# Substitutions in a minibinder against staphylolytic amidase

The target was bacterial staphylolytic amidase.

Target sequence: MGSNIQGENILNIKKIATYTVLSTLVLTGFTNIDTGVKNFTQHEAKAAAIDKYPRPIKTAQPNYHWKNNCTWYVHNKRNQTKRYLPSSFTHAKNWLSEAKKAGFKTGKTPLAGAILQTSKGGGGLGHVAFVEKVNANGSIKISEYNYNVSLGYGTRTLTKAQAATYNYIY

Starting binder sequence: MTEEEAVELFRKLKKNFSSEEFEKIVFKMKKALAKEYLKSKNPEEVEELQEILYKALMKVLNE

Folding the sequences together gives this model.
Amino acid sequence: MGSNIQGENILNIKKIATYTVLSTLVLTGFTNIDTGVKNFTQHEAKAAAIDKYPRPIKTAQPNYHWKNNCTWYVHNKRNQTKRYLPSSFTHAKNWLSEAKKAGFKTGKTPLAGAILQTSKGGGGLGHVAFVEKVNANGSIKISEYNYNVSLGYGTRTLTKAQAATYNYIY
Amino acid sequence: MTEEEAVELFRKLKKNFSSEEFEKIVFKMKKALAKEYLKSKNPEEVEELQEILYKALMKVLNE
């Protein structure tokens, strides 16, 4: 008895989704550019507190996140500061566990250059941001894409208490 | 593809798969399209498709 009708529908939907996206892409024809960002380089900080933490990924990795998504932005920012991320990171909600498995240290204390990470937001897919600065009073400035500005750049200043509610990937 | 077509695609996927499987499918689509973006001579056309798909995805996830 062929009860694979439901299974075949599911497999067909997966194939259709993939082929539809890839077919649309092929119509544009192309080759692409290099891997990640070579724009501006190191921050002017000499010895950042984050430097004591390991950098498990030694070279820039391709950015497979969609342009202007929060993960795309943070991958690029980490390339700019030479704290590279694997191309294998998935949705932002998963980055904390994926980073631990990849050998990054994580914690609850913000540092300039760290990734702010939460499983909240993004329609349930989470959010990530880049910590630009930690102020003496414990407040932080972060930069991000796709938070208050849909698919756009923004910054926020978080209080020490707000910053403590997030995870950080060093 | 239009945003409305993308919404219908994601609605079907979300209806027919568990949340975990849906998220895996979405990531596979994202990765496949991102790889094509990196190969593209016309990356702005790929960026436009990525934006359409992302907006549609967020609409469906917020329903």

Structures and binding changes alike were computed rather than measured, and reflect a model's assessment of each variant's interface.

Design 1. All told, the p.Lys31Arg variant was predicted to bind the target more strongly than the starting binder. Lys31, in the binder's second helix, had rested against target Tyr64. Arginine kept that contact and added hydrogen bonds to the backbone of target Ser87 and Phe89 as the binder shifted. Its guanidinium group can donate hydrogen bonds in several directions, which probably suited the carbonyls of this loop. The substitution was carried forward.

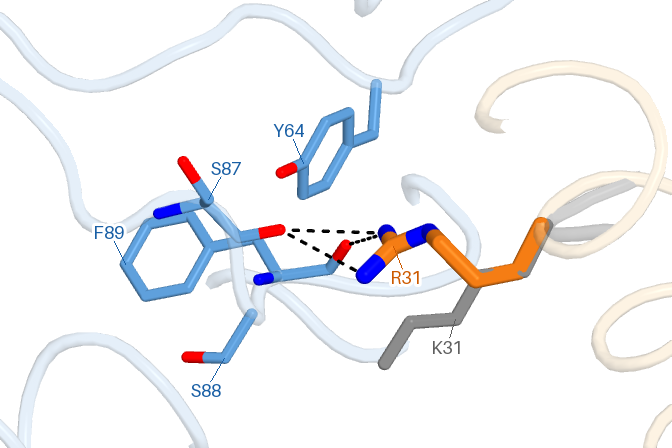
The p.Lys31Arg site, with the old side chain in gray, the new one in orange and target Tyr64, Ser87, Ser88 and Phe89 in blue. Dashes in these pictures mark polar contacts in a single prediction; a bond that most other predictions lack is treated as absent in the text.

Design 2. The substitution p.Leu49Val weakened predicted binding relative to the best design so far. Leu49, in the binder's third helix, had only grazed target Val21, Thr24 and Leu25. Valine lay against target Ala17 instead, and binder Arg31 lost its hydrogen bond to target Phe89. The cost may have come from this repositioning, or from valine's poorer fit to a helix. Leucine stayed.

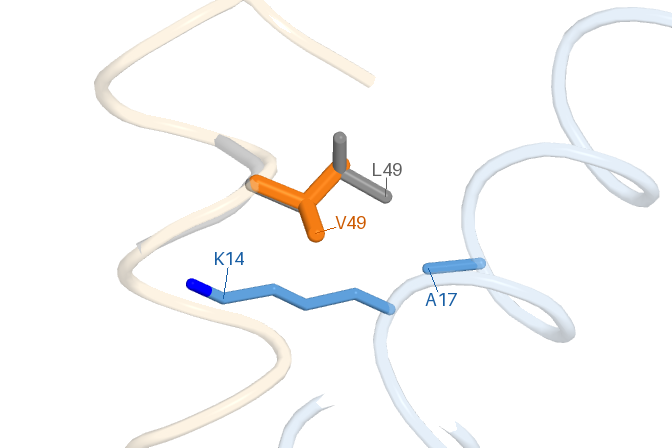
The p.Leu49Val site near target Lys14 and Ala17, with the old binder laid onto the new pose.

Design 3. With p.Tyr54Ser applied, binding was expected to strengthen over the best design so far. In the binder's third helix, Tyr54 had touched target Trp66, Asn69, Asn146 and Leu151, with a hydrogen bond to Asn146. Serine kept the Leu151 contact and hydrogen-bonded to Asn69. Binder Gln50 gained a hydrogen bond to the backbone of target Lys67 and binder Lys55 met target Leu151, although binder Arg31 lost its bond to target Phe89. The smaller side chain may have let the helix settle more favorably against these loops. Ser54 was carried forward with Arg31.

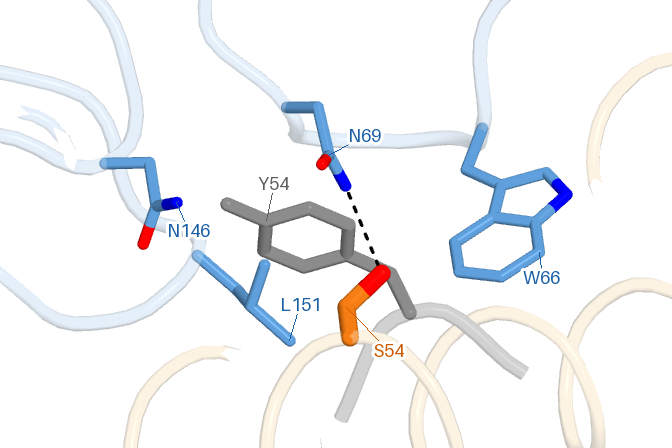
The p.Tyr54Ser site with target Trp66, Asn69, Asn146 and Leu151.

Design 4. Following p.Glu36Thr, the modelled complex was about as stable as that of the best design so far. Glu36, in the binder's second helix, had brushed target Val21, whereas threonine sat against target Leu25. Trading one hydrophobic neighbor for another apparently mattered little, and the substitution was not kept.

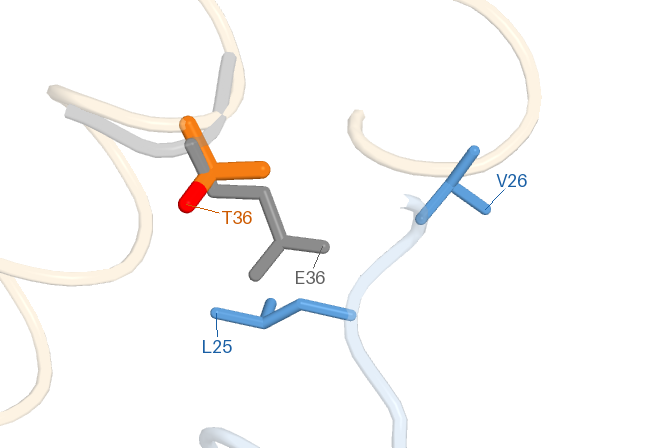
The p.Glu36Thr site near target Leu25 and Val26, with the old binder laid onto the new pose.

Design 5. Our calculations indicated that p.Leu57Asp strongly disfavored complex formation compared with the best design so far. Leu57, in the binder's third helix, had made only glancing contact with target Leu125, and the variant could not be placed reliably on the target. So light a contact hardly explained the loss. Leucine may have supported the binder's own fold, a role a charged side chain would fill poorly. Leucine was retained.

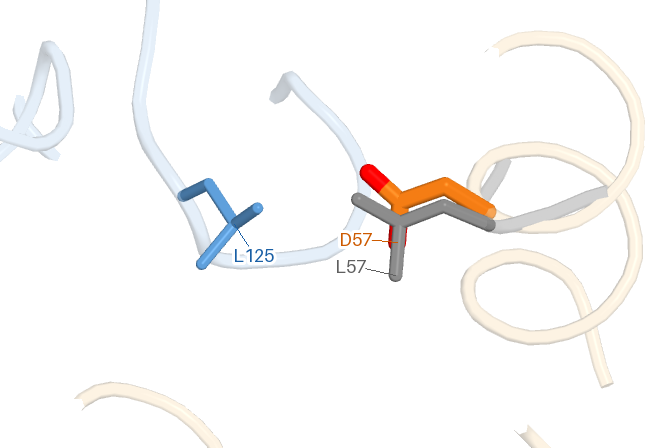
The p.Leu57Asp site near target Leu125, with the variant laid onto the earlier design's pose.

Design 6. Logged for p.Lys39Glu against the best design so far: predicted binding about equivalent. Lys39, at the end of the binder's second helix, had shared a backbone-to-backbone hydrogen bond with target Leu25. Glutamate found no consistent partner after the binder moved, which suggested that the bond had contributed little. The substitution was set aside.

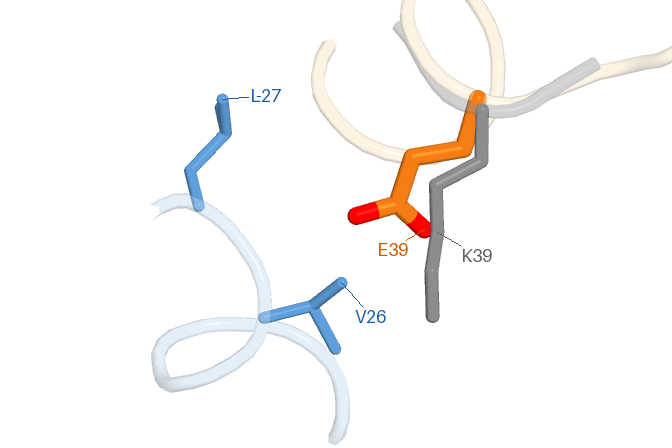
The p.Lys39Glu site near target Val26 and Leu27, with the old binder laid onto the new pose.

Design 7. All told, the p.Glu23Asp variant was predicted to bind more weakly than the best design so far. Glu23, in the binder's second helix, had formed a salt bridge with target Lys93, a backbone hydrogen bond to target His91 and a contact with target Leu125. Aspartate kept both polar interactions but leaned on His91 instead of Leu125. Charge alone therefore seemed insufficient, and glutamate's extra methylene probably supplied useful reach. Glutamate stayed.

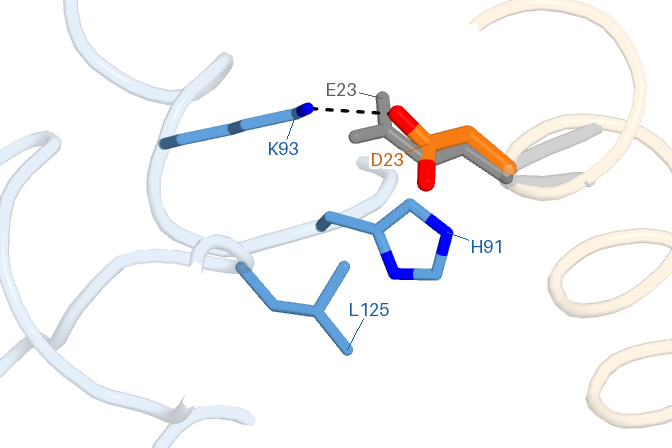
The p.Glu23Asp site with target His91, Lys93 and Leu125, the old binder laid onto the new pose.

Design 8. The substitution p.Lys35Arg left predicted binding essentially unchanged from the best design so far. Lys35, in the binder's second helix, had lacked a persistent target contact, while arginine reached target Phe30 and Tyr64. Arginine often lies well against aromatic rings, but here the added contacts brought no evident benefit. It was not carried forward.

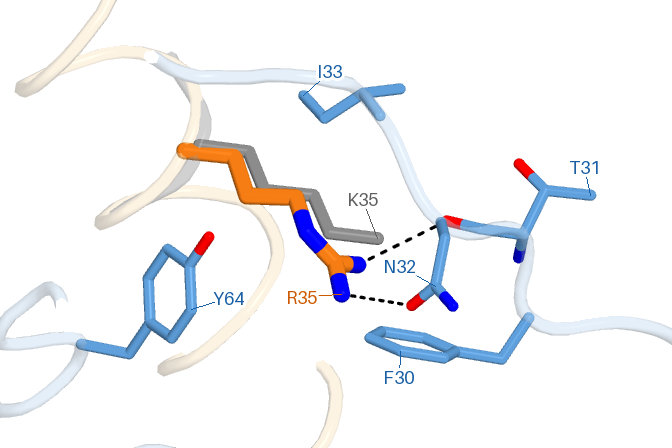
The p.Lys35Arg site with target Phe30, Thr31, Asn32, Ile33 and Tyr64, the old binder laid onto the new pose.

Design 9. With p.Met1Phe applied, binding was expected to fall far below that of the best design so far. Met1, at the binder's amino terminus, had lain against target Ile16, whereas phenylalanine held no lasting contact in the shifted complex. A rigid ring may have fitted less readily than flexible methionine, although this did not fully explain so large a drop. Methionine was kept.

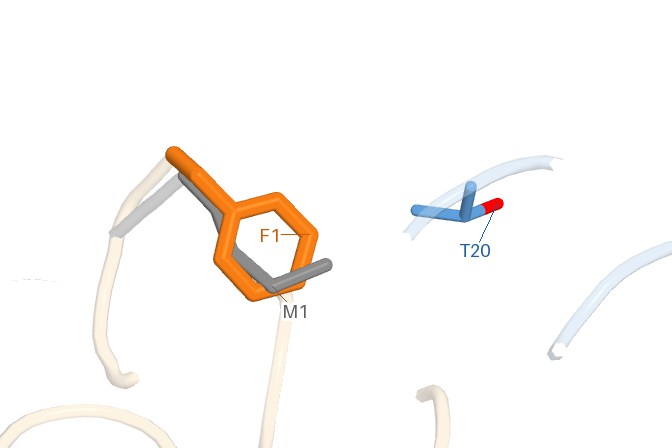
The p.Met1Phe site near target Thr20, with the old binder laid onto the new pose.

Design 10. Following p.Met58Trp, the modelled complex was less stable than that of the best design so far. Both side chains at this position in the binder's third helix touched target Gly122, but the binder moved. The bulky indole gained no new partner and may have been harder to accommodate against the target's glycine-rich loop. The substitution was dropped.

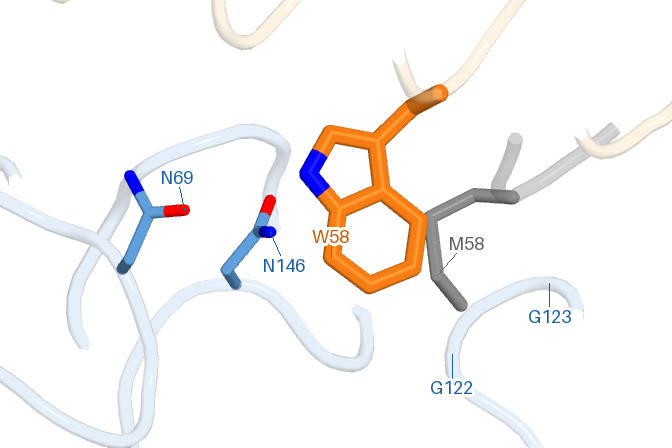
The p.Met58Trp site with target Asn69, Gly122, Gly123 and Asn146.

Design 11. Our calculations indicated that p.Glu45Asp was roughly neutral toward complex formation relative to the best design so far. Neither residue at this position in the binder's third helix engaged the target consistently, so shortening the side chain while keeping its charge presumably changed little. Glutamate remained.

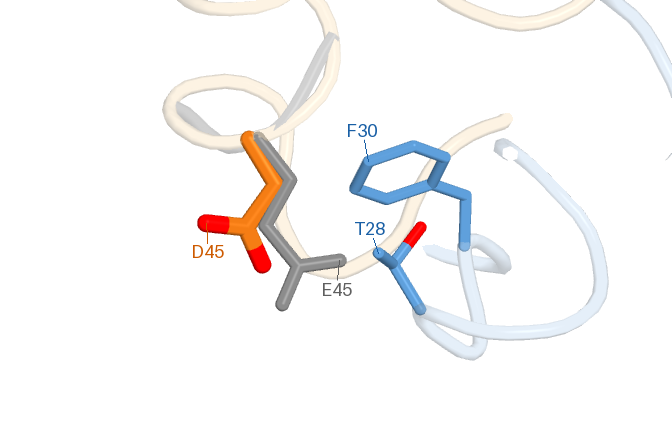
The p.Glu45Asp site near target Thr28 and Phe30, with the old binder laid onto the new pose.

Design 12. Logged for p.Glu47Arg against the best design so far: predicted binding far worse. Glu47, in the binder's third helix, had formed a salt bridge with target Lys67. Arginine still touched that lysine, but the bridge was gone, and binder Phe27 lost its contact with target His91. Replacing an attractive charge pair with two positive charges was the likely cause. Glutamate was retained.

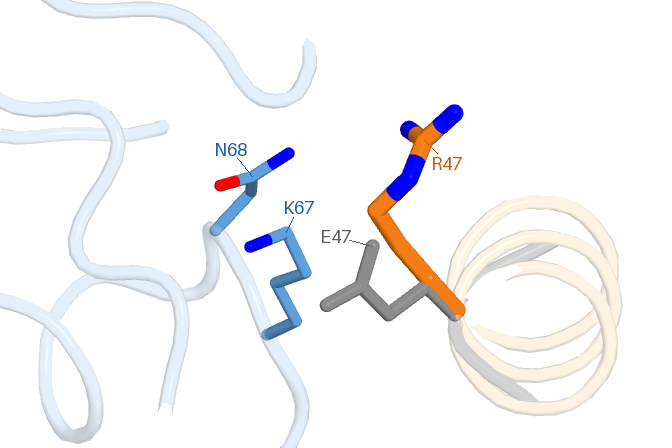
The p.Glu47Arg site with target Lys67 and Asn68, the old binder laid onto the new pose.

Design 13. All told, the p.Lys30Asp variant was predicted to bind far more weakly than the best design so far. Lys30, in the binder's second helix, had rested on target Trp66, and the variant gave no trustworthy binding arrangement. Lysine's long aliphatic stem can cover an aromatic ring, which short, negatively charged aspartate probably could not do. The effects of length and charge were not separated. Lysine stayed.

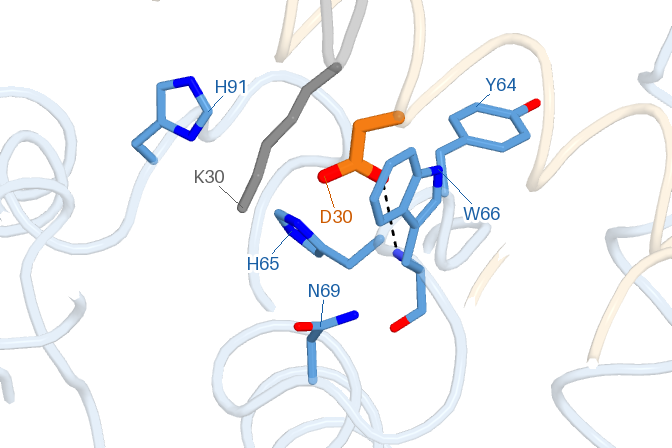
The p.Lys30Asp site with target Tyr64, His65, Trp66, Asn69 and His91.

Design 14. The substitution p.Glu47His weakened predicted binding compared with the best design so far. Histidine stayed against target Lys67 but offered a hydrogen bond in place of the salt bridge. The loss was smaller than with arginine, consistent with this lysine preferring a negative partner to a largely neutral one, and either to a positive one. Glutamate was again kept.

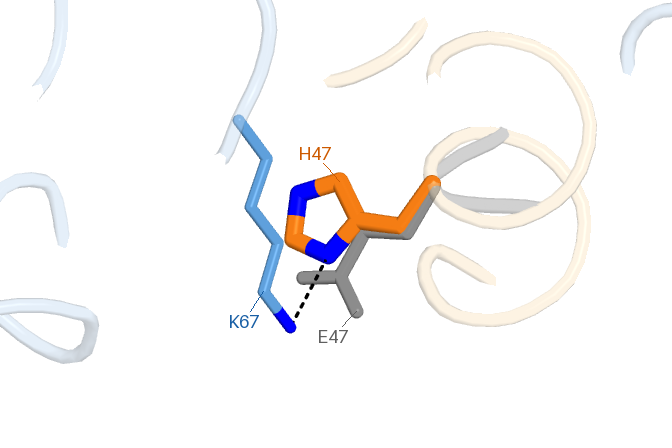
The p.Glu47His site with target Lys67, the old binder laid onto the new pose.

Design 15. With p.Glu23Ala applied, binding was expected to weaken relative to the best design so far. Alanine preserved the backbone hydrogen bond to target His91 but lost both the salt bridge with target Lys93 and the contact with target Leu125. Together with the aspartate variant, this suggested that glutamate's length mattered, since neither shorter residue reached Leu125. The substitution was discarded.

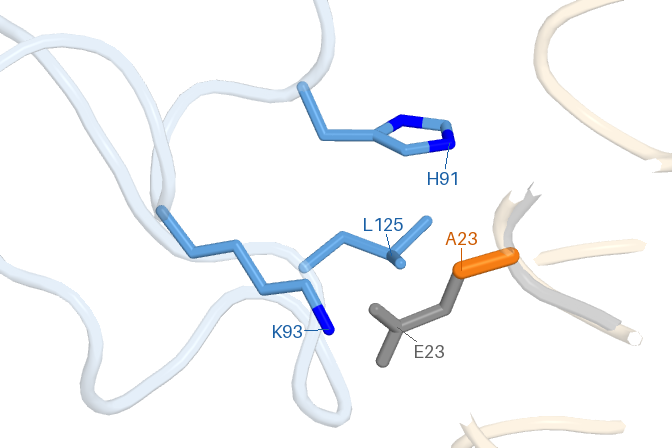
The p.Glu23Ala site with target His91, Lys93 and Leu125, the old binder laid onto the new pose.

Design 16. Following p.Ala34Gly, the modelled complex was far more stable than that of the best design so far. Ala34, in the binder's second helix, had pressed on target Tyr64. Glycine only skimmed target Tyr64 and Trp66, while the binder shifted and its Leu38 gained a contact with target Pro62. Glycine usually costs helix stability, but removing the methyl group may have let this helix seat better against the aromatic loop. Gly34 was carried forward with Arg31 and Ser54.

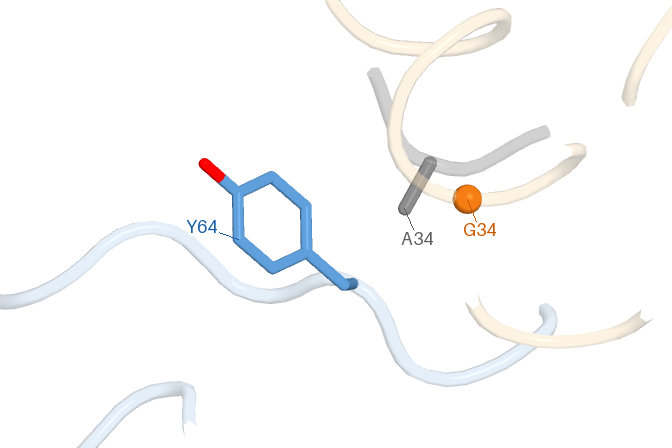
The p.Ala34Gly site with target Tyr64.

Design 17. Our calculations indicated that p.Val26Ser disfavored complex formation compared with the best design so far. Val26, in the binder's second helix, had nestled against target His91, and serine replaced that contact with a hydrogen bond. Nonpolar cover of the ring was probably worth more than a polar bond that had to compete with water. Valine was retained.

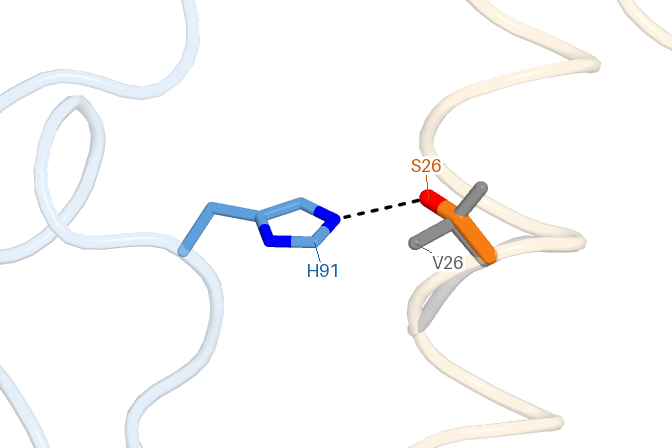
The p.Val26Ser site with target His91, the old binder laid onto the new pose.

The best design overall was design 16, carrying p.Lys31Arg/p.Ala34Gly/p.Tyr54Ser. It was predicted to bind far better than the starting binder, and its interface was modelled with confidence.

Final binder sequence: MTEEEAVELFRKLKKNFSSEEFEKIVFKMKRALGKEYLKSKNPEEVEELQEILSKALMKVLNE

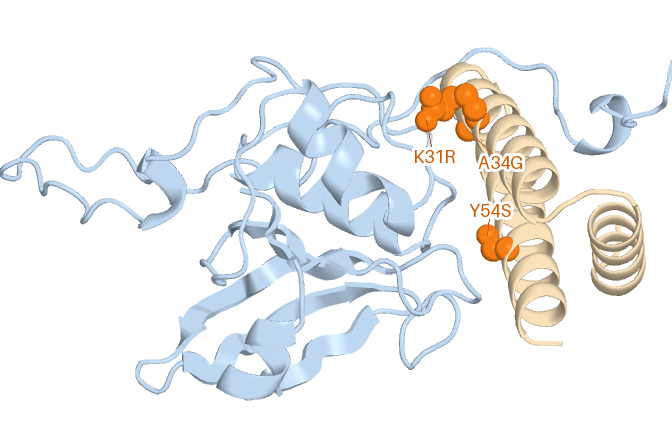
The whole final complex, with the target in pale blue, the binder in pale orange and p.Lys31Arg/p.Ala34Gly/p.Tyr54Ser marked by orange spheres.

The predictions favored a binder whose second and third helices lay across the target's loops. Binder Lys30, Leu33, Gln50 and Leu53 surrounded target Trp66, while binder Arg31, Lys35 and Leu38 met target Tyr64, and binder Val26, Phe27 and Lys30 covered target His91. Among these, the comparisons supported a long, positive side chain at position 30, a nonpolar one at 26, and arginine at 31 to bond with the target's backbone. Glutamate was preferred at binder positions 23 and 47, opposite target Lys93 and Lys67. Small residues were favored at two other binder positions, glycine at 34 and serine at 54, where reduced bulk came with new contacts for nearby residues.

The predictions argued against reversing the binder's charge at positions 30 or 47, placing histidine at 47, shortening Glu23, or putting serine at 26 or valine at 49. They also disfavored aromatic rings in place of binder Met1 or Met58, and aspartate in place of binder Leu57, despite that leucine's faint contact with the target. Binder positions 35, 36, 39 and 45 tolerated the one substitution tried at each, without a predicted gain.